# Antibody mutations against a phage tail assembly chaperone

This site asked an antibody to cover hydrophobic side chains set among lysines, an arginine and several acidic residues, without stranding those charges away from water or a partner. The mostly helical surface belonged to a bacterial entry for phage tail assembly chaperone protein E (also called 41 or 14), possibly a single domain of it.

Target sequence: MAYQIEVKQIKPFPVAEFEVTVSGKTQTTHIVSLEESYFKKLTEGRITAEKLVYLSFEFLLDREPNTSILKRFNLREINHYFPEYENEIVTMF

Starting antibody Fv: VH: EVQLVQSGGGLVQPGRSLRLSCTASGFTFSFYPMSWVRQAPGKGLEWVGFIGSKALDYTTEYAASVKGRFTISRDDSKSIAYLQMNSLKTEDTAVYYCTRVSGVSSYWGQGTLVTVSS VL: DVVMTQSPLSLPVTPGEPASISCRSSQSLLRSDGKSYLDWYLQKPGQSPQLLIYLVSKRYSGVPDRFSGSGSGTDFTLKISRVEAEDVGVYYCMQSTYGGILTFGPGTKVDIK

Modelled complex:
Amino acid sequence: MAYQIEVKQIKPFPVAEFEVTVSGKTQTTHIVSLEESYFKKLTEGRITAEKLVYLSFEFLLDREPNTSILKRFNLREINHYFPEYENEIVTMF
Amino acid sequence: EVQLVQSGGGLVQPGRSLRLSCTASGFTFSFYPMSWVRQAPGKGLEWVGFIGSKALDYTTEYAASVKGRFTISRDDSKSIAYLQMNSLKTEDTAVYYCTRVSGVSSYWGQGTLVTVSS
Amino acid sequence: DVVMTQSPLSLPVTPGEPASISCRSSQSLLRSDGKSYLDWYLQKPGQSPQLLIYLVSKRYSGVPDRFSGSGSGTDFTLKISRVEAEDVGVYYCMQSTYGGILTFGPGTKVDIK
């Protein structure tokens, strides 16, 4: 149930990439891509991209174990699997 | 399944202090911002303040009516949110609710009455 | 600061008749995602507030379809197509567009006459 999440940006905008390490019963690593337009759409600049990715992993880990999270995905894909994602995440900041 | 259970209210004289507690269960408390909302007798709902999650570095915001007198804090290891109320005034008399309001969900504690009276 | 207003403040209704409540915000509640973060709550006598409608028009889980919401930007409406006895209480609009700051309207008391 308790996870530690580390987010490291490994590629800059306009299509940023983040290496996310999740430590729980097992450790998993994920590569998350993020377009600048989607980042600005969700955050309006109120938080950093790293914080958005961090919050997004908290959202995912509240719903599924880290071993079920895709190894590589684009952040916008979360809303396809969890339709409430965009509405919930924007109220967290 | 989500529960917010409040404690700590009561009758207190003006100028005194009181701390309210809100114990969370049924969700991962540390992931969510928490808010306090109050309702004076016969009046509407008034937002009191907010504390961010760890991801937001526990930032706080307060309504102007309480800023400088009230402090919101949290203990993620115990899943408890706190409202420390100092320099209480008669106009602070209200039922105080802790809430988790986020996007598509809304969870409220049962409310705790605070009466500030001589 | 966002100011929320509601009209009417008191709404006596006859059971089975429709009811309509207006909410107005001093600032746009529209975010860059194209959505307005305007919610409606019902506080029944002696109870905590309960969510009815979120994102202007989406019914929360378990809310009957006689409740509907509409509006955009600064003007919003809650409608009850047929008021029932259990609908008595105070209705609040609430904005959450601006981060963790919540702003409630003054409330509309709906009562059976």

H: and L: mark the antibody's heavy and light chains, and unprefixed residues are the target's. Numbering is sequential along each chain and follows no antibody scheme. All structures and binding outcomes were computed, and none came from an assay.

Step 1. For the variant with glutamate in place of L:Gly99, predicted binding deteriorated sharply. The glycine had grazed Arg46 and Phe93, and the variant could not be placed reliably on the target. Despite the nearby arginine, there may have been too little room for an acidic side chain.

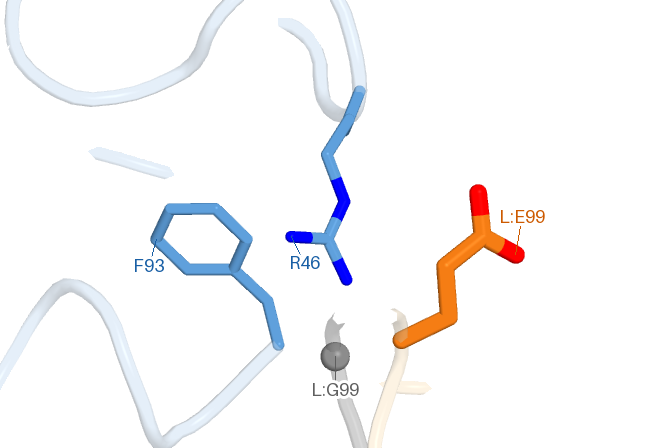
Glutamate in place of L:Gly99 near Arg46 and Phe93, with the old side chain gray, the new one orange and target residues blue. Each close-up shows one of several predicted models, with close polar atoms joined by dashes; some don't hold up in repeat predictions, and the text doesn't count them.

Step 2. For tryptophan in place of H:Ala55, predicted binding was much lower. Both residues made a backbone hydrogen bond to Lys51 and rested against Tyr54 and Leu55. These contacts did not explain the loss, though the bulky indole may have strained the fit.

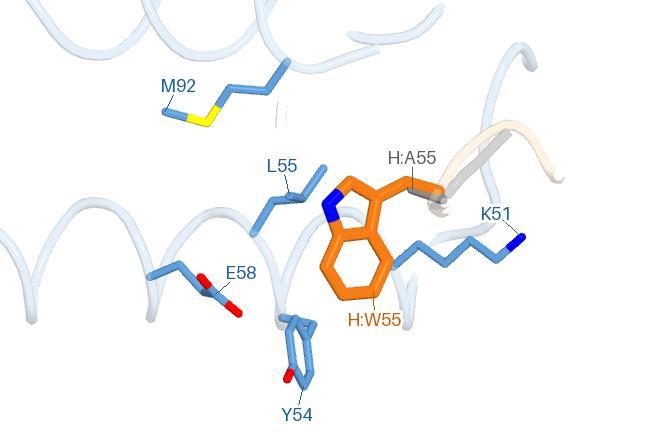
Tryptophan in place of H:Ala55 near Lys51, Tyr54 and Leu55, with the old binder laid onto the new pose.

Step 3. With arginine in place of H:Gly103, the modelled interaction suffered badly. The glycine backbone had hydrogen-bonded to Thr91, whereas the variant had no dependable binding geometry. A long, charged side chain probably hindered that close approach.

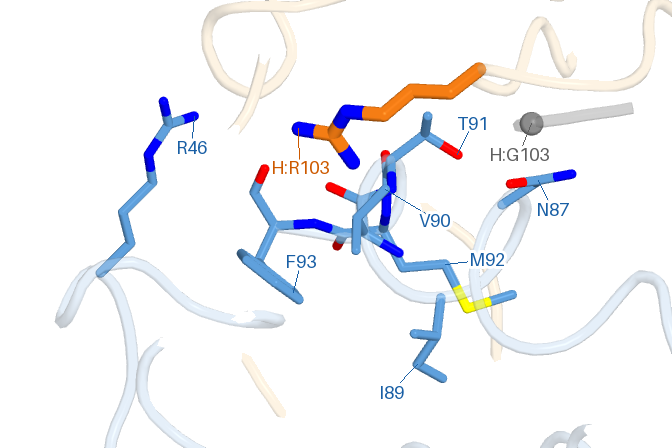
Arginine in place of H:Gly103, laid onto the earlier pose near Asn87, Val90 and Thr91.

Step 4. As a result of asparagine in place of L:Arg31 and serine in place of L:Gly99, predicted affinity decreased greatly. The arginine had hydrogen-bonded to the Leu42 backbone, and the glycine had lain beside Arg46 and Phe93. The new complex was too uncertain to interpret, and neither mutation could be blamed alone.

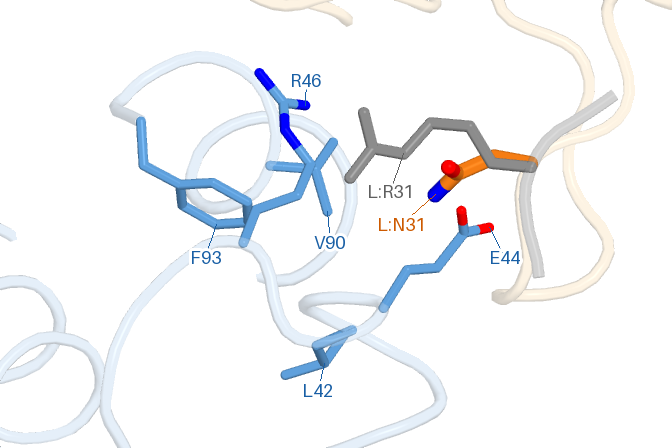
Asparagine in place of L:Arg31 near Leu42, Glu44 and Arg46.

Step 5. For the variant with lysine in place of L:Arg31, predicted binding deteriorated. Lysine gained a salt bridge with Glu44 and contact with Val90, while remaining near the like charge of Arg46. However, the bond to the Leu42 backbone disappeared, as did the one from the L:Thr97 backbone to Arg46. Those hydrogen bonds apparently outweighed the new charge pair.

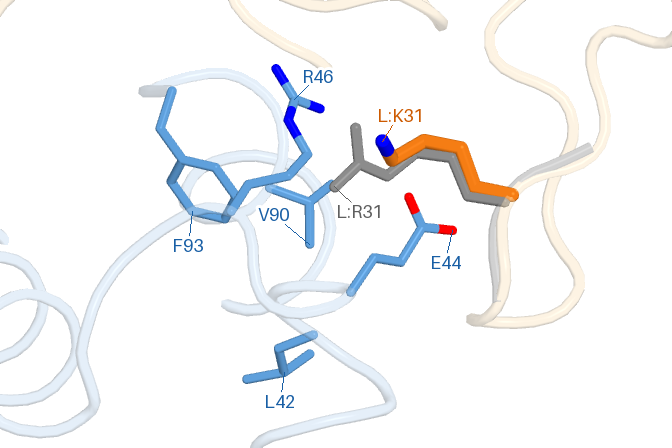
Lysine in place of L:Arg31 near Leu42, Glu44, Arg46 and Val90.

Step 6. For glycine in place of H:Ser102 and phenylalanine in place of L:Tyr37, predicted binding was about steady. Glycine kept the serine's faint contact with Thr91 but not Glu88, and phenylalanine met Asn87 as well as Val90. Possibly offsetting that gain, H:Val104 left Asn87 and L:Ser32 lost its bond to the Lys41 backbone.

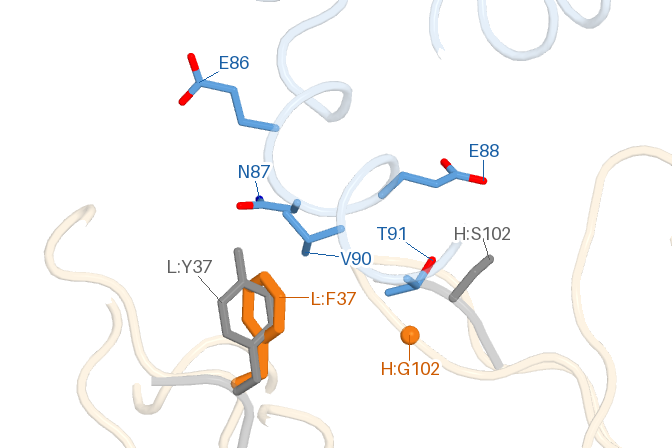
Phenylalanine in place of L:Tyr37 and glycine in place of H:Ser102 near Asn87, Glu88, Val90 and Thr91.

Step 7. With phenylalanine in place of H:Leu56 and lysine in place of L:Asp33, the modelled interaction suffered severely. The leucine had leaned on Phe93 and the aspartate on Lys41, and no trustworthy arrangement emerged afterwards. Crowding at Phe93, repulsion from Lys41 or both could have been responsible.

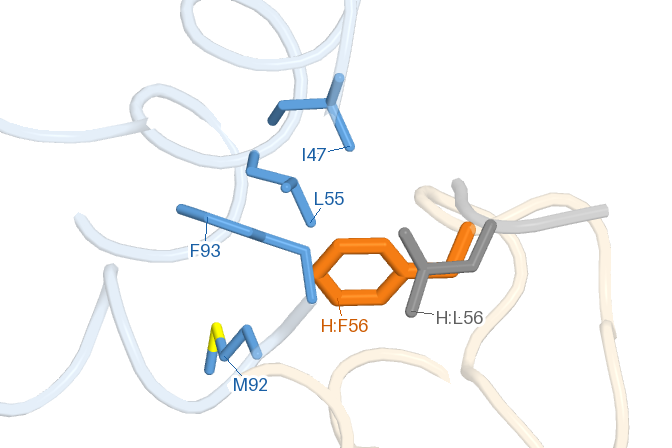
Phenylalanine in place of H:Leu56, laid onto the earlier pose near Leu55, Met92 and Phe93.

Step 8. As a result of lysine in place of H:Ser105, predicted affinity increased. Neither residue touched the target consistently, so contacts offered no explanation, although longer-range attraction to Glu88 was conceivable. This variant replaced the starting antibody as the best design so far.

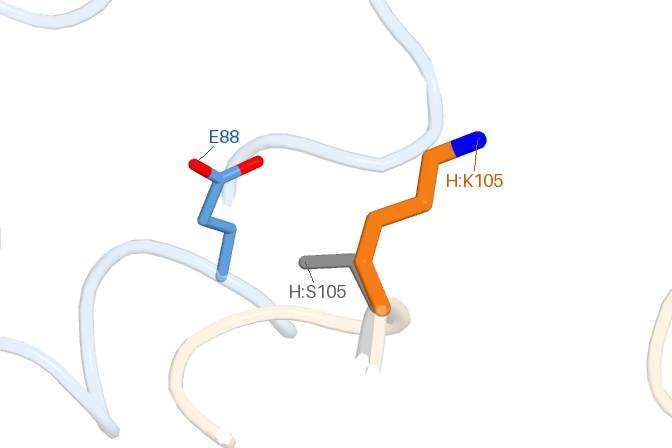
Lysine in place of H:Ser105, shown with Glu88.

Step 9. For the variant with asparagine in place of H:Val101, predicted binding persisted essentially unchanged. Valine had made no lasting contact, and asparagine only brushed Thr91. The bonds from H:Gly103 to Thr91 and L:Arg31 to Leu42 were lost, along with L:Leu55 packing against Asn87, at no evident net cost. The variant was set aside.

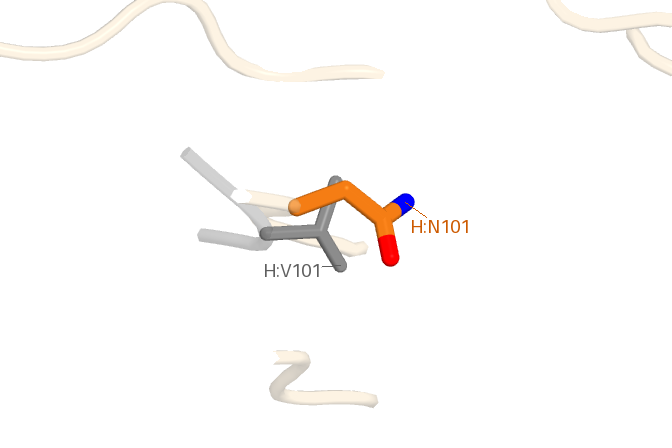
Asparagine in place of H:Val101, with no target residue close enough to draw.

Step 10. For asparagine in place of H:Val101 together with leucine in place of L:Gly100, predicted binding was much higher. Leucine settled against Phe93, which glycine had scarcely reached, and L:Arg31 gained contact with Glu44. The asparagine had no steady partner and had been neutral alone, so hydrophobic cover from leucine was the likelier cause, though the two may have cooperated. Both were carried forward.

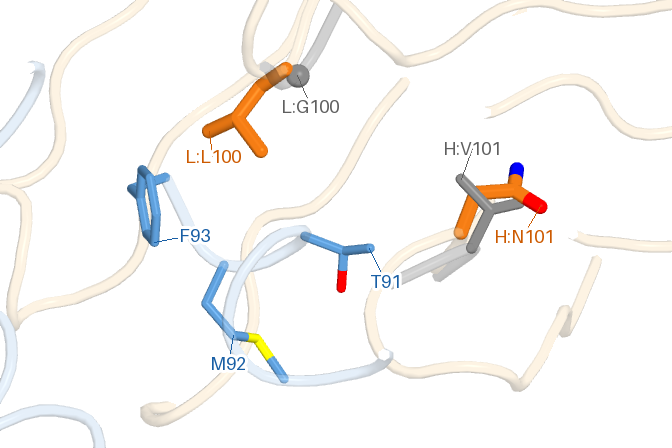
Leucine in place of L:Gly100 and asparagine in place of H:Val101, shown with Thr91, Met92 and Phe93.

Step 11. With valine in place of L:Leu30, the modelled interaction was largely unaffected. Neither side chain engaged the target steadily, which probably explained the tolerance. Leucine was retained.

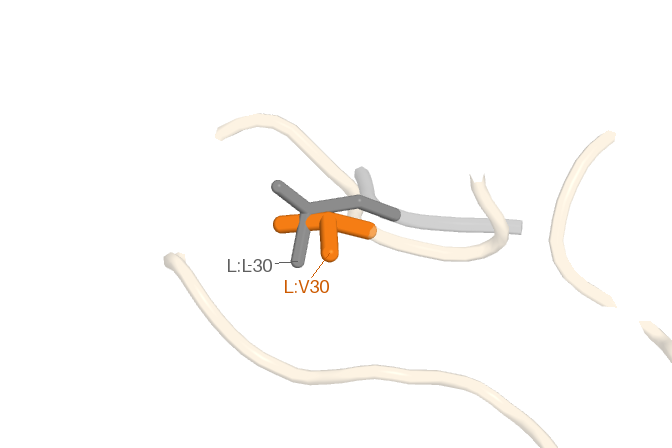
Valine in place of L:Leu30, with no target residue within drawing range.

Step 12. With isoleucine in place of H:Thr28, predicted affinity held. A hydrogen bond to Asp62 gave way to glancing contacts with Leu61 and Asp62. New packing of H:Phe31 against Leu61 and H:Tyr32 against Asp62 may have compensated. The mutation was not kept.

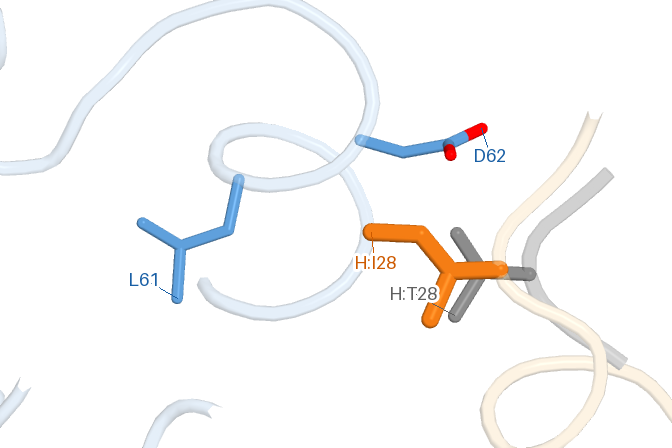
Isoleucine in place of H:Thr28 near Leu61 and Asp62.

Step 13. For the variant with asparagine in place of L:Ser32, predicted binding stayed about the same. Asparagine preserved the packing against Lys41 and Glu44, the bond to the Lys40 backbone and the bond from its own backbone to Glu44. That apparently sufficed without serine's further bonds to Lys41 and Glu44, but serine stayed.

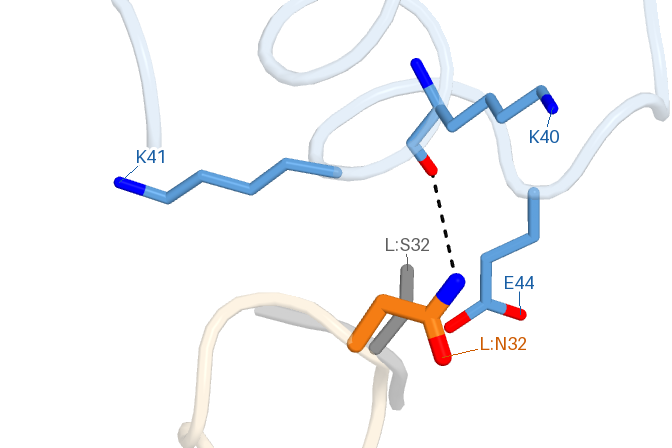
Asparagine in place of L:Ser32 near Lys40, Lys41 and Glu44.

Step 14. For aspartate in place of H:Gly103 and alanine in place of L:Gly99, predicted binding was far lower. Aspartate lost the backbone bond to Thr91 and merely skimmed Asn87, Glu88 and Thr91, while alanine kept glycine's faint contacts. A new H:Val104 backbone bond to Glu88 and L:Arg31 contact with Val90 did not rescue the variant. An acid beside Glu88 was a plausible liability, but neither mutation was tested alone.

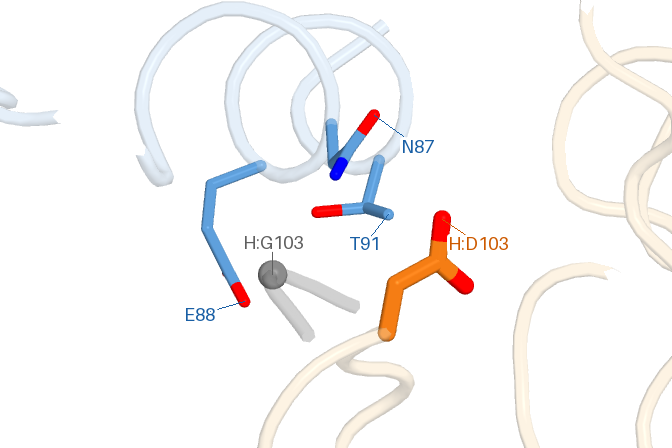
Aspartate in place of H:Gly103 near Asn87, Glu88 and Thr91, with the old binder laid onto the new pose.

Step 15. With glutamine in place of H:Ser102, the modelled interaction was essentially unaffected. Glutamine extended serine's contact with Thr91 to Met92, while H:Tyr32 reached Asp62 and L:Tyr37 reached Thr91. The added contacts brought no clear benefit, and the mutation was dropped.

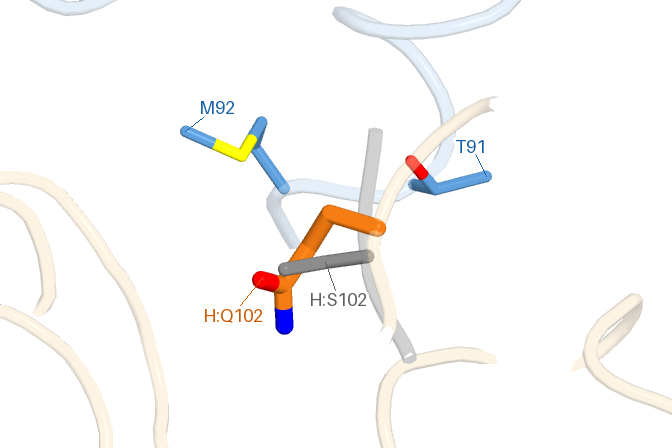
Glutamine in place of H:Ser102 near Thr91 and Met92.

Step 16. As a result of leucine in place of H:Phe31 and phenylalanine in place of L:Arg31, predicted affinity decreased steeply. The original phenylalanine had lain against Glu58 and Asp62, and the arginine had bonded to the Leu42 backbone and touched Glu44. No reliable complex was obtained, and losing either the aromatic face or the hydrogen-bond donor might have been the cause.

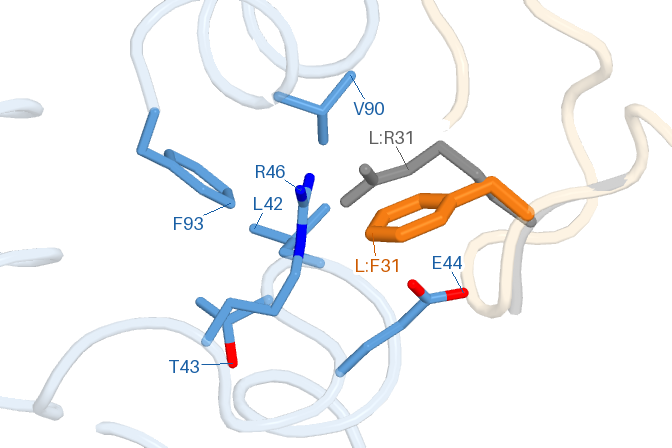
Phenylalanine in place of L:Arg31, laid onto the earlier pose near Leu42, Glu44 and Arg46.

Step 17. For the variant with glycine in place of H:Ser102, predicted binding improved, and the mutation joined the best design so far. Serine had pressed against Thr91, whereas glycine only grazed Thr91 and Met92, but L:Lys35 gained packing against Asn87 and L:Tyr37 against Thr91. Glycine may have let the interface settle more comfortably. Its neutral showing in step 6 had come in an earlier background and alongside another mutation.

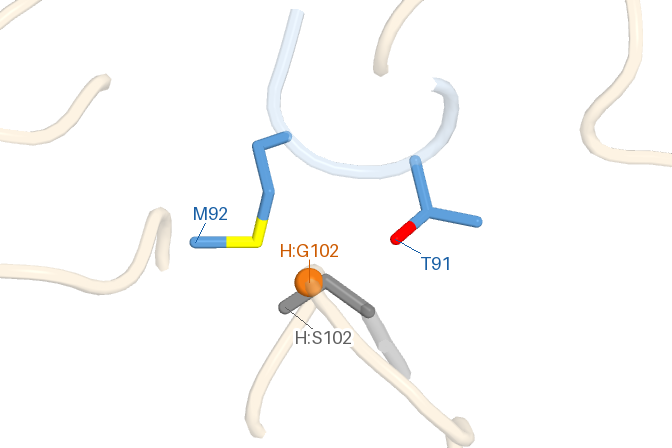
Glycine in place of H:Ser102 near Thr91 and Met92.

Step 18. For valine in place of H:Gly103, predicted binding was much lower. Valine kept the backbone bond to Thr91 and added packing against Asn87, Glu88 and Thr91, so contacts did not explain the loss. Together with the arginine and aspartate variants, this suggested that the loop needed glycine's small size or backbone freedom.

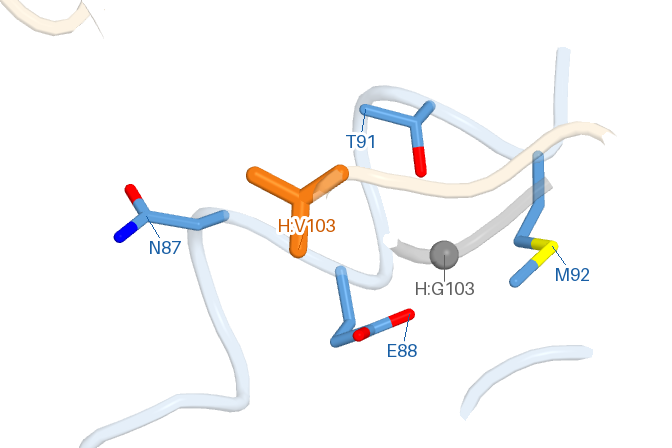
Valine in place of H:Gly103 near Asn87, Glu88 and Thr91.

The best design overall came from step 17, with asparagine in place of H:Val101, glycine in place of H:Ser102, lysine in place of H:Ser105 and leucine in place of L:Gly100. It was predicted to bind far better than the starting antibody, with a confidently modelled interface.

Final design: VH: EVQLVQSGGGLVQPGRSLRLSCTASGFTFSFYPMSWVRQAPGKGLEWVGFIGSKALDYTTEYAASVKGRFTISRDDSKSIAYLQMNSLKTEDTAVYYCTRNGGVKSYWGQGTLVTVSS VL: DVVMTQSPLSLPVTPGEPASISCRSSQSLLRSDGKSYLDWYLQKPGQSPQLLIYLVSKRYSGVPDRFSGSGSGTDFTLKISRVEAEDVGVYYCMQSTYGLILTFGPGTKVDIK

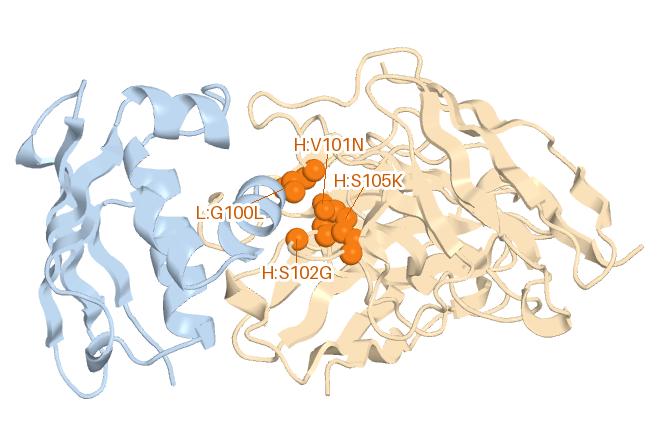
The whole final complex, with the target pale blue, the binder pale orange and side chains that differ from the start as orange spheres.

The predictions favored hydrophobic cover for the target's last two residues, with H:Leu56 and L:Leu100 against Phe93, and H:Tyr32 and H:Pro33 against Met92. Polar contacts surrounded this patch: L:Arg31 bonded to the Leu42 backbone, L:Ser32 to Lys40, Lys41 and Glu44, L:Lys35 to Asn87 and the L:Thr97 backbone to Arg46, while H:Asp57 paired with Lys51. Small residues were preferred at H:Ala55 and H:Gly103, whose backbones bonded to Lys51 and Thr91. H:Gly102 and H:Lys105 helped with little or no direct contact, and H:Thr28, L:Leu30 and L:Ser32 tolerated replacements of similar size. The predictions argued against great bulk at H:Ala55, added side chains at H:Gly103, glutamate at L:Gly99, and exchanging L:Arg31 even for lysine.